# Fitting a nanobody to a helical face of a phosphohydrolase

How can a binder grip a surface where oily side chains lie among charged ones? It must cover the nonpolar patches without stranding the charges beside them. That is the problem posed by this helical site on a phosphohydrolase from a Candidatus Bathyarchaeota archaeon.

Target sequence: MSDADKLDAMGAVGIYRAAQYSVEHERPPKEFINHFHEKLLKLKDILYTVEAKKLAEKRHKFMLNYLDQIGKELKGLS

Starting nanobody: QVQLVESGGGLVQAGGSLRLSCAASGITDSILTTAWYRQDPGKQRALVARIFKSGLILYDDSVKGRFTISRDNAKNTVHLQMNSLKPEDTAVYYCNAYLQDTTDQYWGQGTQVTVSS

This is the structural model for those sequences.
Amino acid sequence: MSDADKLDAMGAVGIYRAAQYSVEHERPPKEFINHFHEKLLKLKDILYTVEAKKLAEKRHKFMLNYLDQIGKELKGLS
Amino acid sequence: QVQLVESGGGLVQAGGSLRLSCAASGITDSILTTAWYRQDPGKQRALVARIFKSGLILYDDSVKGRFTISRDNAKNTVHLQMNSLKPEDTAVYYCNAYLQDTTDQYWGQGTQVTVSS
Repeated sequence: MSDADKLDAMGAVGIYRAAQYSVEHERPPKEFINHFHEKLLKLKDILYTVEAKKLAEKRHKFMLNYLDQIGKELKGLS
Repeated sequence: QVQLVESGGGLVQAGGSLRLSCAASGITDSILTTAWYRQDPGKQRALVARIFKSGLILYDDSVKGRFTISRDNAKNTVHLQMNSLKPEDTAVYYCNAYLQDTTDQYWGQGTQVTVSS
């Protein structure tokens, strides 16, 4: 998997694609969130180029903010 | 100036317990996440557990049911309770934090955990 492919799985676009996949495969919110730990939050650590690593930090941080927010919202729904 | 200081590492027999602590100082922004990573000799750091400002917690599958991450907001301290330790848990454990409003991350110096037998 190229650096470009990894970056496409990160950040706002990565969240959209992961959500789309979860709907298509009937994953509940808990499994969607676990997917971040299992794969998406690890992607920044396997990039090759300096430029990709810099962009990845921004996208990684965006995903952490998203997870924090959805954590709050799911507490209110359950 | 933000600093993270780990403590609680040491030598323990397999099946034993340790409690790691990560004390944060110099915080001028809220902490978004605090995480524990571990590094085996010759390998990259691997995520063990993460706690978010919201209270969301993520564990690596290898430690679920054995390790518990918790937070004491009054002391700006995060703990990792490590039970049922195995020799494969032997590693340097690092504390990591992201603040709410920057892309900067912070690392502690690490604490050695050694599980014998």

All structures and outcomes here are computed, not measured, so real binding may differ. Numbering runs sequentially along each chain rather than following an antibody scheme. Replacements always belong to the binder, and each candidate builds on, and is compared with, the best design so far.

## 1. Positions 50 and 55

What does p.Arg50Ala + p.Gly55Trp do? It is predicted to be deleterious. In the binder's CDR2 loop, Arg50 rests against the target's Leu64, a contact alanine loses, while tryptophan, like glycine, only grazes the target's Lys75. Hydrogen bonds to the target's His37 and Asn65 also disappear.

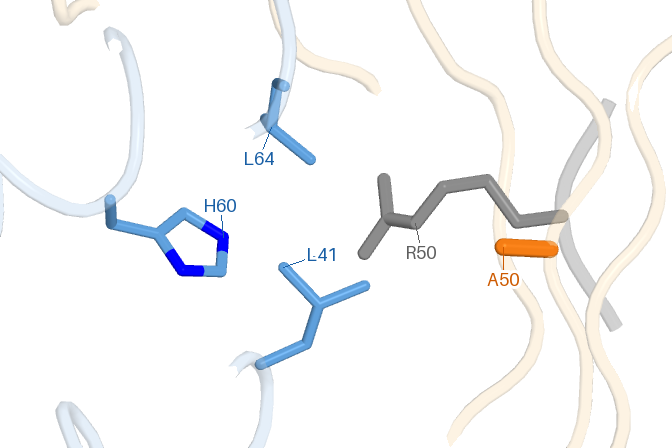
The p.Arg50Ala replacement near target Leu41, His60 and Leu64, with the old side chain gray, the new one orange and target residues blue. Dashes in these pictures mark polar contacts in a single prediction; a bond that most other predictions lack is treated as absent in the text.

## 2. Positions 55 and 59

How does p.Gly55Asp + p.Tyr59Leu fare? The pair is predicted to be beneficial and is carried forward. Asp55 forms a salt bridge with the target's Lys75, while Leu59 loses tyrosine's backbone hydrogen bond to the target's His37. The charge pairing is a plausible cause, though neither replacement is tested alone.

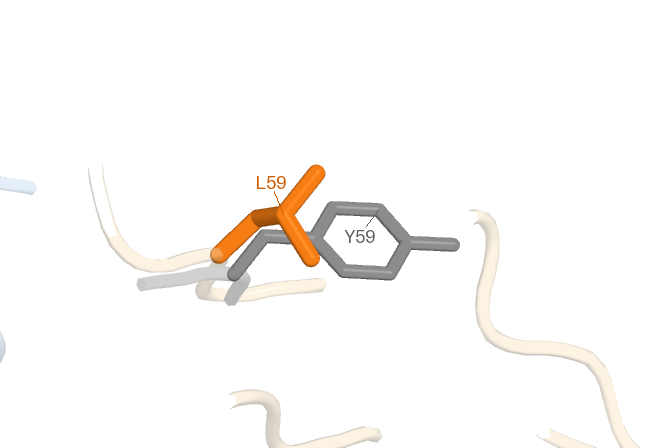
The p.Tyr59Leu replacement, with no target residue close enough to draw.

## 3. Positions 55 and 101

What follows from p.Asp55Val + p.Asp101Trp? A deleterious effect is predicted. Valine cannot keep the salt bridge to the target's Lys75, and binder Ser54 loses its backbone bond to that lysine. In CDR3, Trp101 only skims the target's Lys61, as aspartate did. Removing acids near lysines may be the cost.

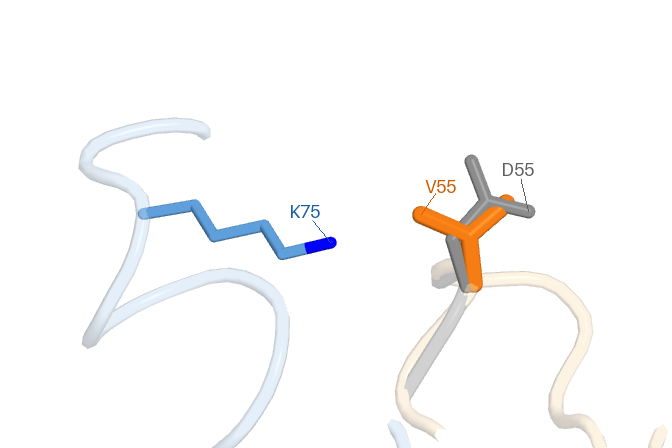
The p.Asp55Val replacement beside target Lys75.

## 4. Positions 32, 55 and 58

Where does p.Leu32Ala + p.Asp55Asn + p.Leu58Lys lead? It is predicted to be strongly deleterious, with no reliable binding arrangement. Alanine shortens CDR1's Leu32, which lay against the target's Lys61, Leu64, Asn65 and Asp68. Asparagine removes the acid facing target Lys75, and lysine puts a charge where leucine covered target His37. Any could contribute.

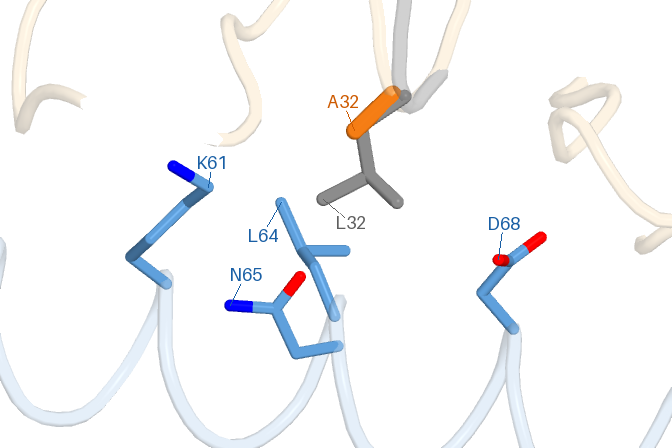
The p.Leu32Ala replacement, overlaid on the earlier design's pose, with target Lys61, Leu64, Asn65 and Asp68.

## 5. Positions 52 and 102

What about p.Phe52Asn + p.Thr102Ala? The prediction is strongly deleterious, and no credible complex emerges. Binder Phe52 covered the target's Leu64, Leu67 and Asp68, and a small polar amide is probably poor cover for leucines. Thr102 bonded to target Lys61 through its backbone, which alanine could in principle still do.

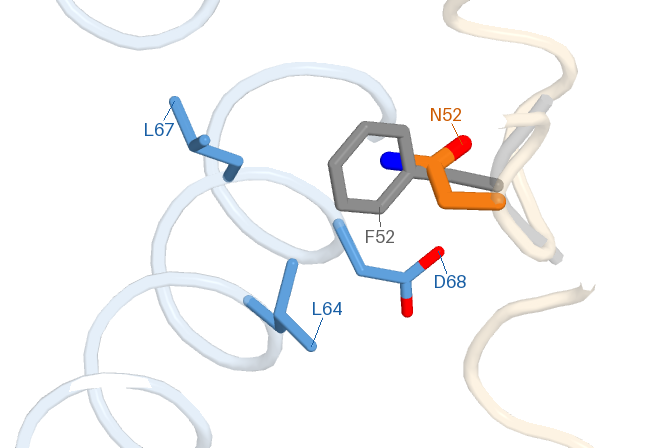
The p.Phe52Asn replacement with target Leu64, Leu67 and Asp68.

## 6. Positions 54, 101 and 102

How does the interface take p.Ser54Val + p.Asp101Pro + p.Thr102Val? The set is predicted to be strongly deleterious. Binder Ser54 hydrogen-bonds to the target's Asp68 through both backbone and side chain. Valine, lacking a hydroxyl, loses these bonds and leans on target Gly71 and Lys72. Pro101 and Val102 lose touch with target Lys61, perhaps because proline reshapes the loop.

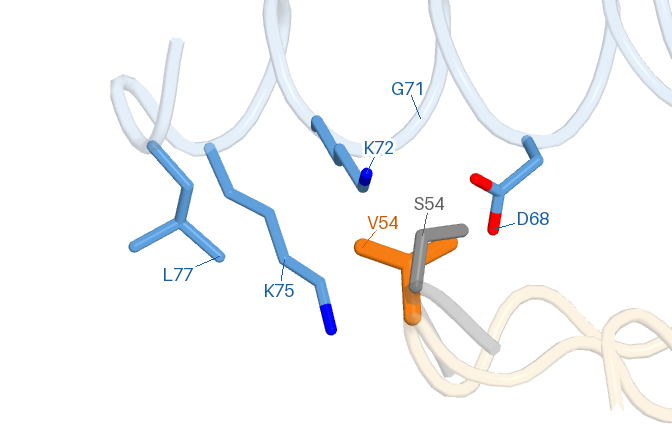
The p.Ser54Val replacement among target Asp68, Gly71, Lys72, Lys75 and Leu77.

## 7. Positions 58, 59 and 98

What comes of p.Leu58Ile + p.Leu59Tyr + p.Tyr98Ile? A strongly deleterious result is predicted. Ile58 still meets the target's His37, and Tyr59 restores the starting residue. Suspicion therefore falls on CDR3's Tyr98, whose hydroxyl bonded to target Glu57 while its ring covered His60 and Leu64. Isoleucine reaches only target Lys61.

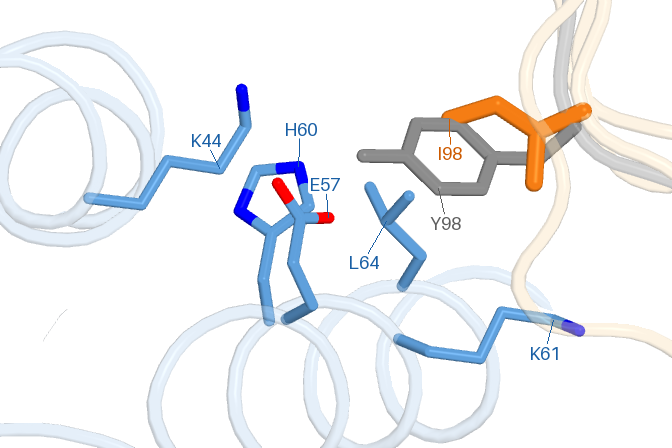
The p.Tyr98Ile replacement with target Lys44, Glu57, His60, Lys61 and Leu64.

## 8. Positions 54, 99 and 100

What is the effect of p.Ser54Trp + p.Leu99Ala + p.Gln100Ser? It is predicted to be strongly deleterious. Trp54 keeps backbone bonds and touches the target's Lys72 and Leu77, but loses serine's side-chain bond to Asp68, which added bulk may not repay. Ala99 and Ser100 retain backbone bonds to target Lys61, though glutamine's bond to Asn65 goes.

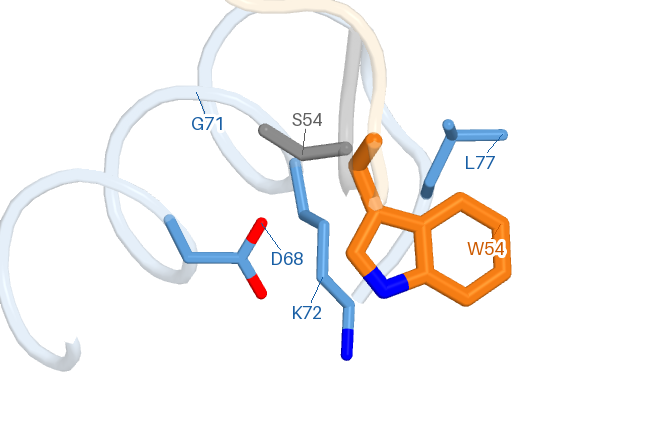
The p.Ser54Trp replacement with target Asp68, Gly71, Lys72 and Leu77.

## 9. Positions 100 and 104

What does p.Gln100Ser + p.Asp104Ser change? This pair is predicted to be neutral and is not kept. Ser100 gives up glutamine's bonds to the target's Lys61 and Asn65, and position 104 makes no lasting contact either way. Those bonds seem dispensable, which points to position 54 or 99 in the previous candidate.

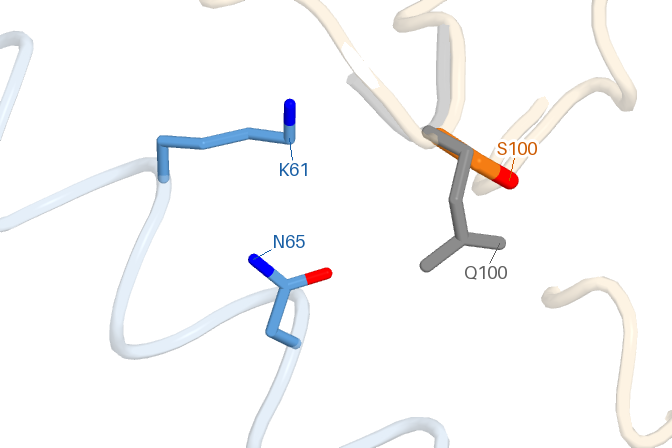
The p.Gln100Ser replacement beside target Lys61 and Asn65.

## 10. Positions 53, 58 and 100

How does p.Lys53Arg + p.Leu58Ile + p.Gln100Tyr compare? The predicted effect is deleterious. Arg53 keeps the backbone bond to the target's Asp68, Ile58 stays on His37, and Tyr100 trades a bond to Asn65 for one to Asp68. Binder Thr33 slips off target Leu64, but these modest shifts do not clearly explain the decline.

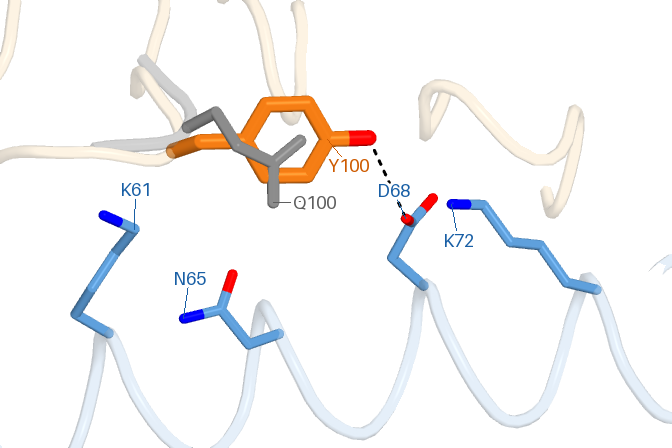
The p.Gln100Tyr replacement with target Lys61, Asn65, Asp68 and Lys72.

## 11. Positions 32, 98 and 102

What happens with p.Leu32Phe + p.Tyr98Leu + p.Thr102Asp? It is predicted to be strongly deleterious, leaving the binder without a dependable placement. Phenylalanine may crowd the space leucine filled against the target's Leu64, and Leu98 has no hydroxyl for target Glu57. Asp102 adds a charge where threonine's backbone met target Lys61, with unknown effect.

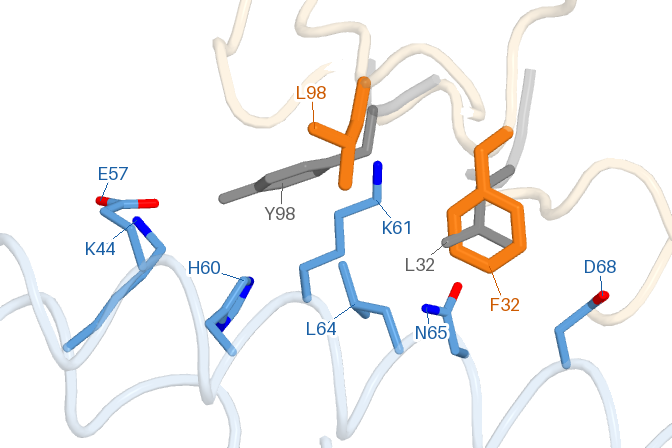
The p.Leu32Phe + p.Tyr98Leu replacements with target Lys44, Glu57, His60, Lys61, Leu64, Asn65 and Asp68.

## 12. Positions 54, 59 and 98

And p.Ser54Pro + p.Leu59Phe + p.Tyr98Met? The outcome is predicted to be strongly deleterious, with no convincing docked structure. Proline has neither a hydroxyl nor a backbone NH to offer the target's Asp68, and methionine cannot reproduce tyrosine's bond to target Glu57. Leu59 had only brushed the target, making it a less obvious suspect.

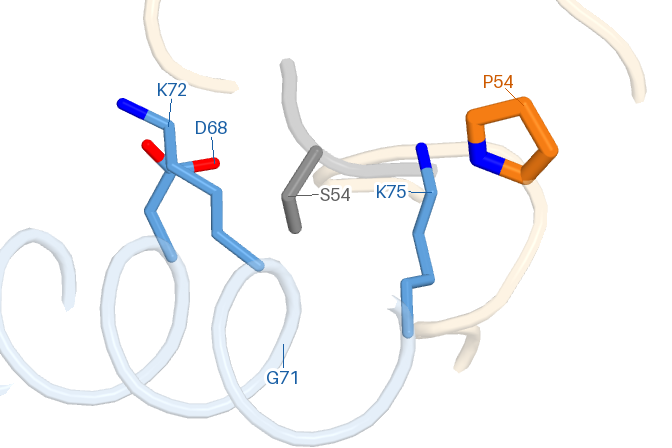
The p.Ser54Pro replacement, overlaid on the earlier design's pose, with target Asp68, Gly71, Lys72 and Lys75.

## 13. Positions 53, 100 and 103

What does p.Lys53Tyr + p.Gln100Tyr + p.Thr103Asp bring? Prediction makes it strongly deleterious, with the binding geometry unresolved. Binder Lys53 bonded through its backbone to the target's Asp68, Gln100 bonded to Lys61 and Asn65, and Thr103 leaned on Lys61. Losing a positive charge and adding a negative one near target acids might hurt, but the cause is unclear.

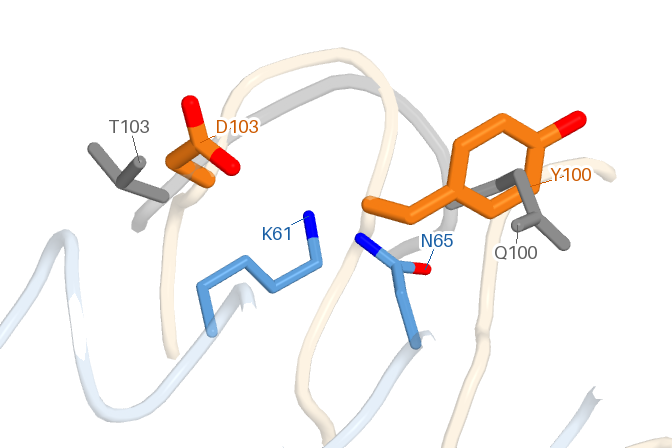
The p.Thr103Asp + p.Gln100Tyr replacements, overlaid on the earlier design's pose, with target Lys61 and Asn65.

## 14. Positions 56 and 101

How does p.Leu56Tyr + p.Asp101Tyr turn out? It is predicted to be strongly deleterious, and no trustworthy complex forms. Binder Leu56 nestled against the target's Ile33 and Leu67, a nonpolar spot that may not suit a larger, hydroxyl-tipped ring. Asp101 hardly met target Lys61, though its replacement could also matter.

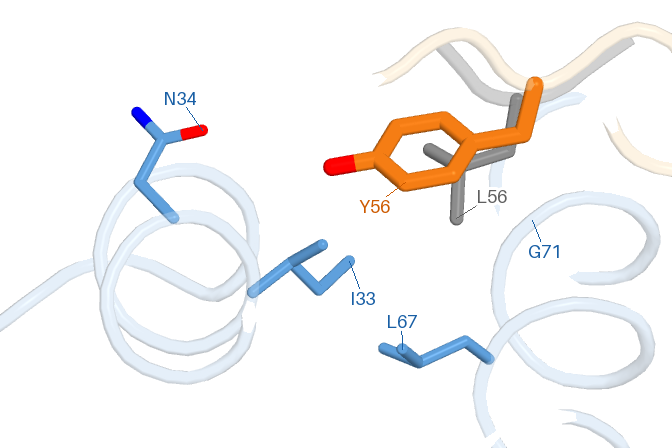
The p.Leu56Tyr replacement with target Ile33, Asn34, Leu67 and Gly71.

## 15. Positions 58, 101 and 102

What results from p.Leu58Ile + p.Asp101Ser + p.Thr102Ser? The set is predicted to be neutral, so the best design so far stands. Ile58 keeps the target's His37 and adds Ile33. Ser101 remains marginal, and Ser102 preserves the backbone bond to target Lys61. Conservative replacements seem tolerated here.

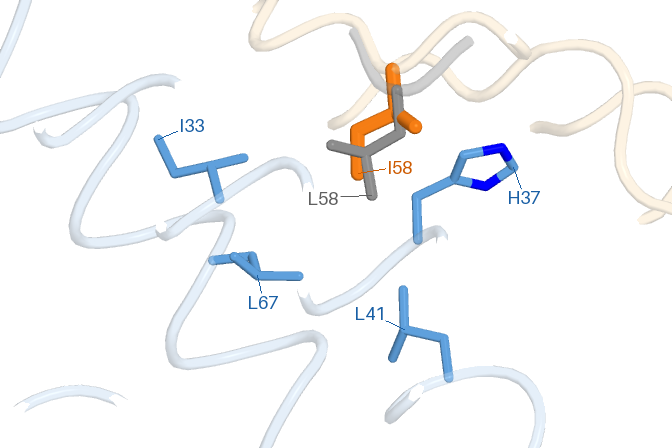
The p.Leu58Ile replacement with target Ile33, His37, Leu41 and Leu67.

## 16. Positions 55, 58 and 102

What does p.Asp55Glu + p.Leu58Met + p.Thr102Val yield? A beneficial effect is predicted, and all three are carried forward. Long, flexible Met58 reaches beyond the target's His37 to Leu41 and Leu67, and this wider nonpolar contact may explain the gain. Val102 keeps the backbone bond to target Lys61, and binder Leu59 gains one to His37. Glu55 stays acidic but only grazes target Lys75, so that salt bridge appears optional.

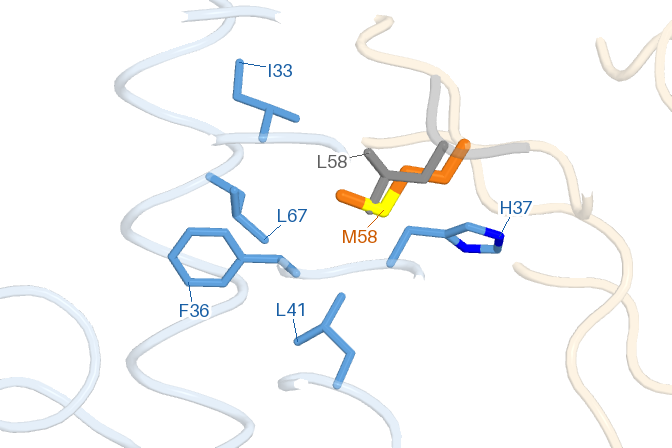
The p.Leu58Met replacement with target Ile33, Phe36, His37, Leu41 and Leu67.

## 17. Positions 56 and 58

What follows from p.Leu56Tyr + p.Met58Gln? The pair is predicted to be strongly deleterious. Both new residues hydrogen-bond to the target's His37, but the contacts their predecessors made with target Ile33, Leu41 and Leu67 vanish. Binder Ser54 also loses part of its hold on target Asp68. Polar bonds apparently cannot substitute for this nonpolar cover.

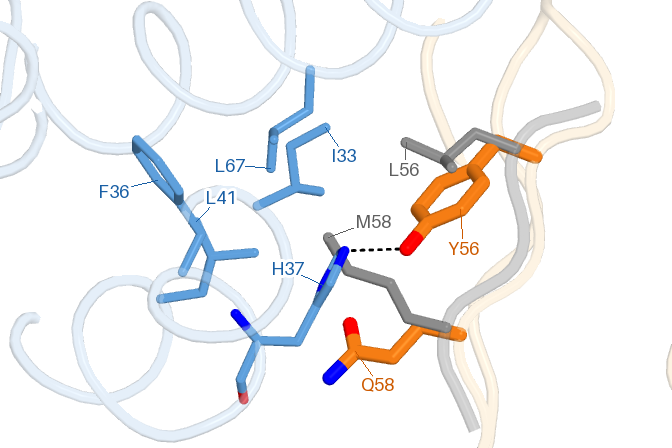
The p.Met58Gln + p.Leu56Tyr replacements with target Ile33, Phe36, His37, Leu41 and Leu67.

## What this target wants

The overall best is candidate 16, which differs from the start by p.Gly55Glu + p.Leu58Met + p.Tyr59Leu + p.Thr102Val. It is predicted to be far better than the starting nanobody, with moderate confidence in the modelled interface.

Final sequence: QVQLVESGGGLVQAGGSLRLSCAASGITDSILTTAWYRQDPGKQRALVARIFKSELIMLDDSVKGRFTISRDNAKNTVHLQMNSLKPEDTAVYYCNAYLQDVTDQYWGQGTQVTVSS

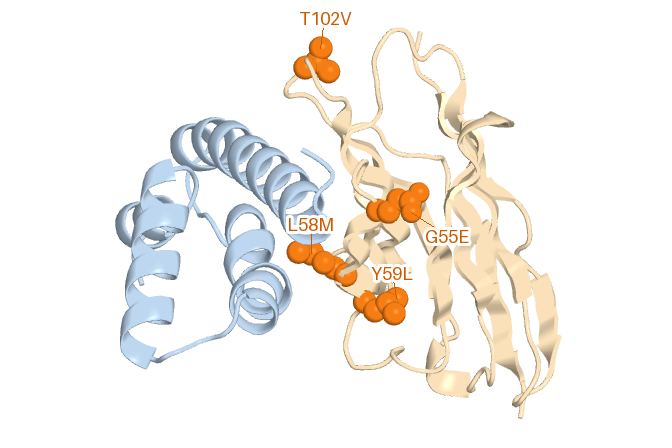
The final complex, with the target pale blue, the binder pale orange and side chains that differ from the start as orange spheres.

The predictions favor nonpolar cover from binder Leu32, Phe52, Leu56 and Met58 across the target's Ile33, Leu41, Leu64 and Leu67, with binder Arg50 also resting on Leu64. Beside that patch they favor hydroxyls facing acids: binder Ser54 at target Asp68, and binder Tyr98 at target Glu57. An acid at binder position 55 suits the neighborhood of target Lys75, while positions 100, 101, 102 and 104 accept serine.

Because replacements always came in groups, these assignments remain inferences. With that caution, the predictions argue against resizing the binder's Leu32, putting polar groups at positions 52, 56 or 58, removing the hydroxyls at 54 and 98, or adding large rings where the binder only skims the target.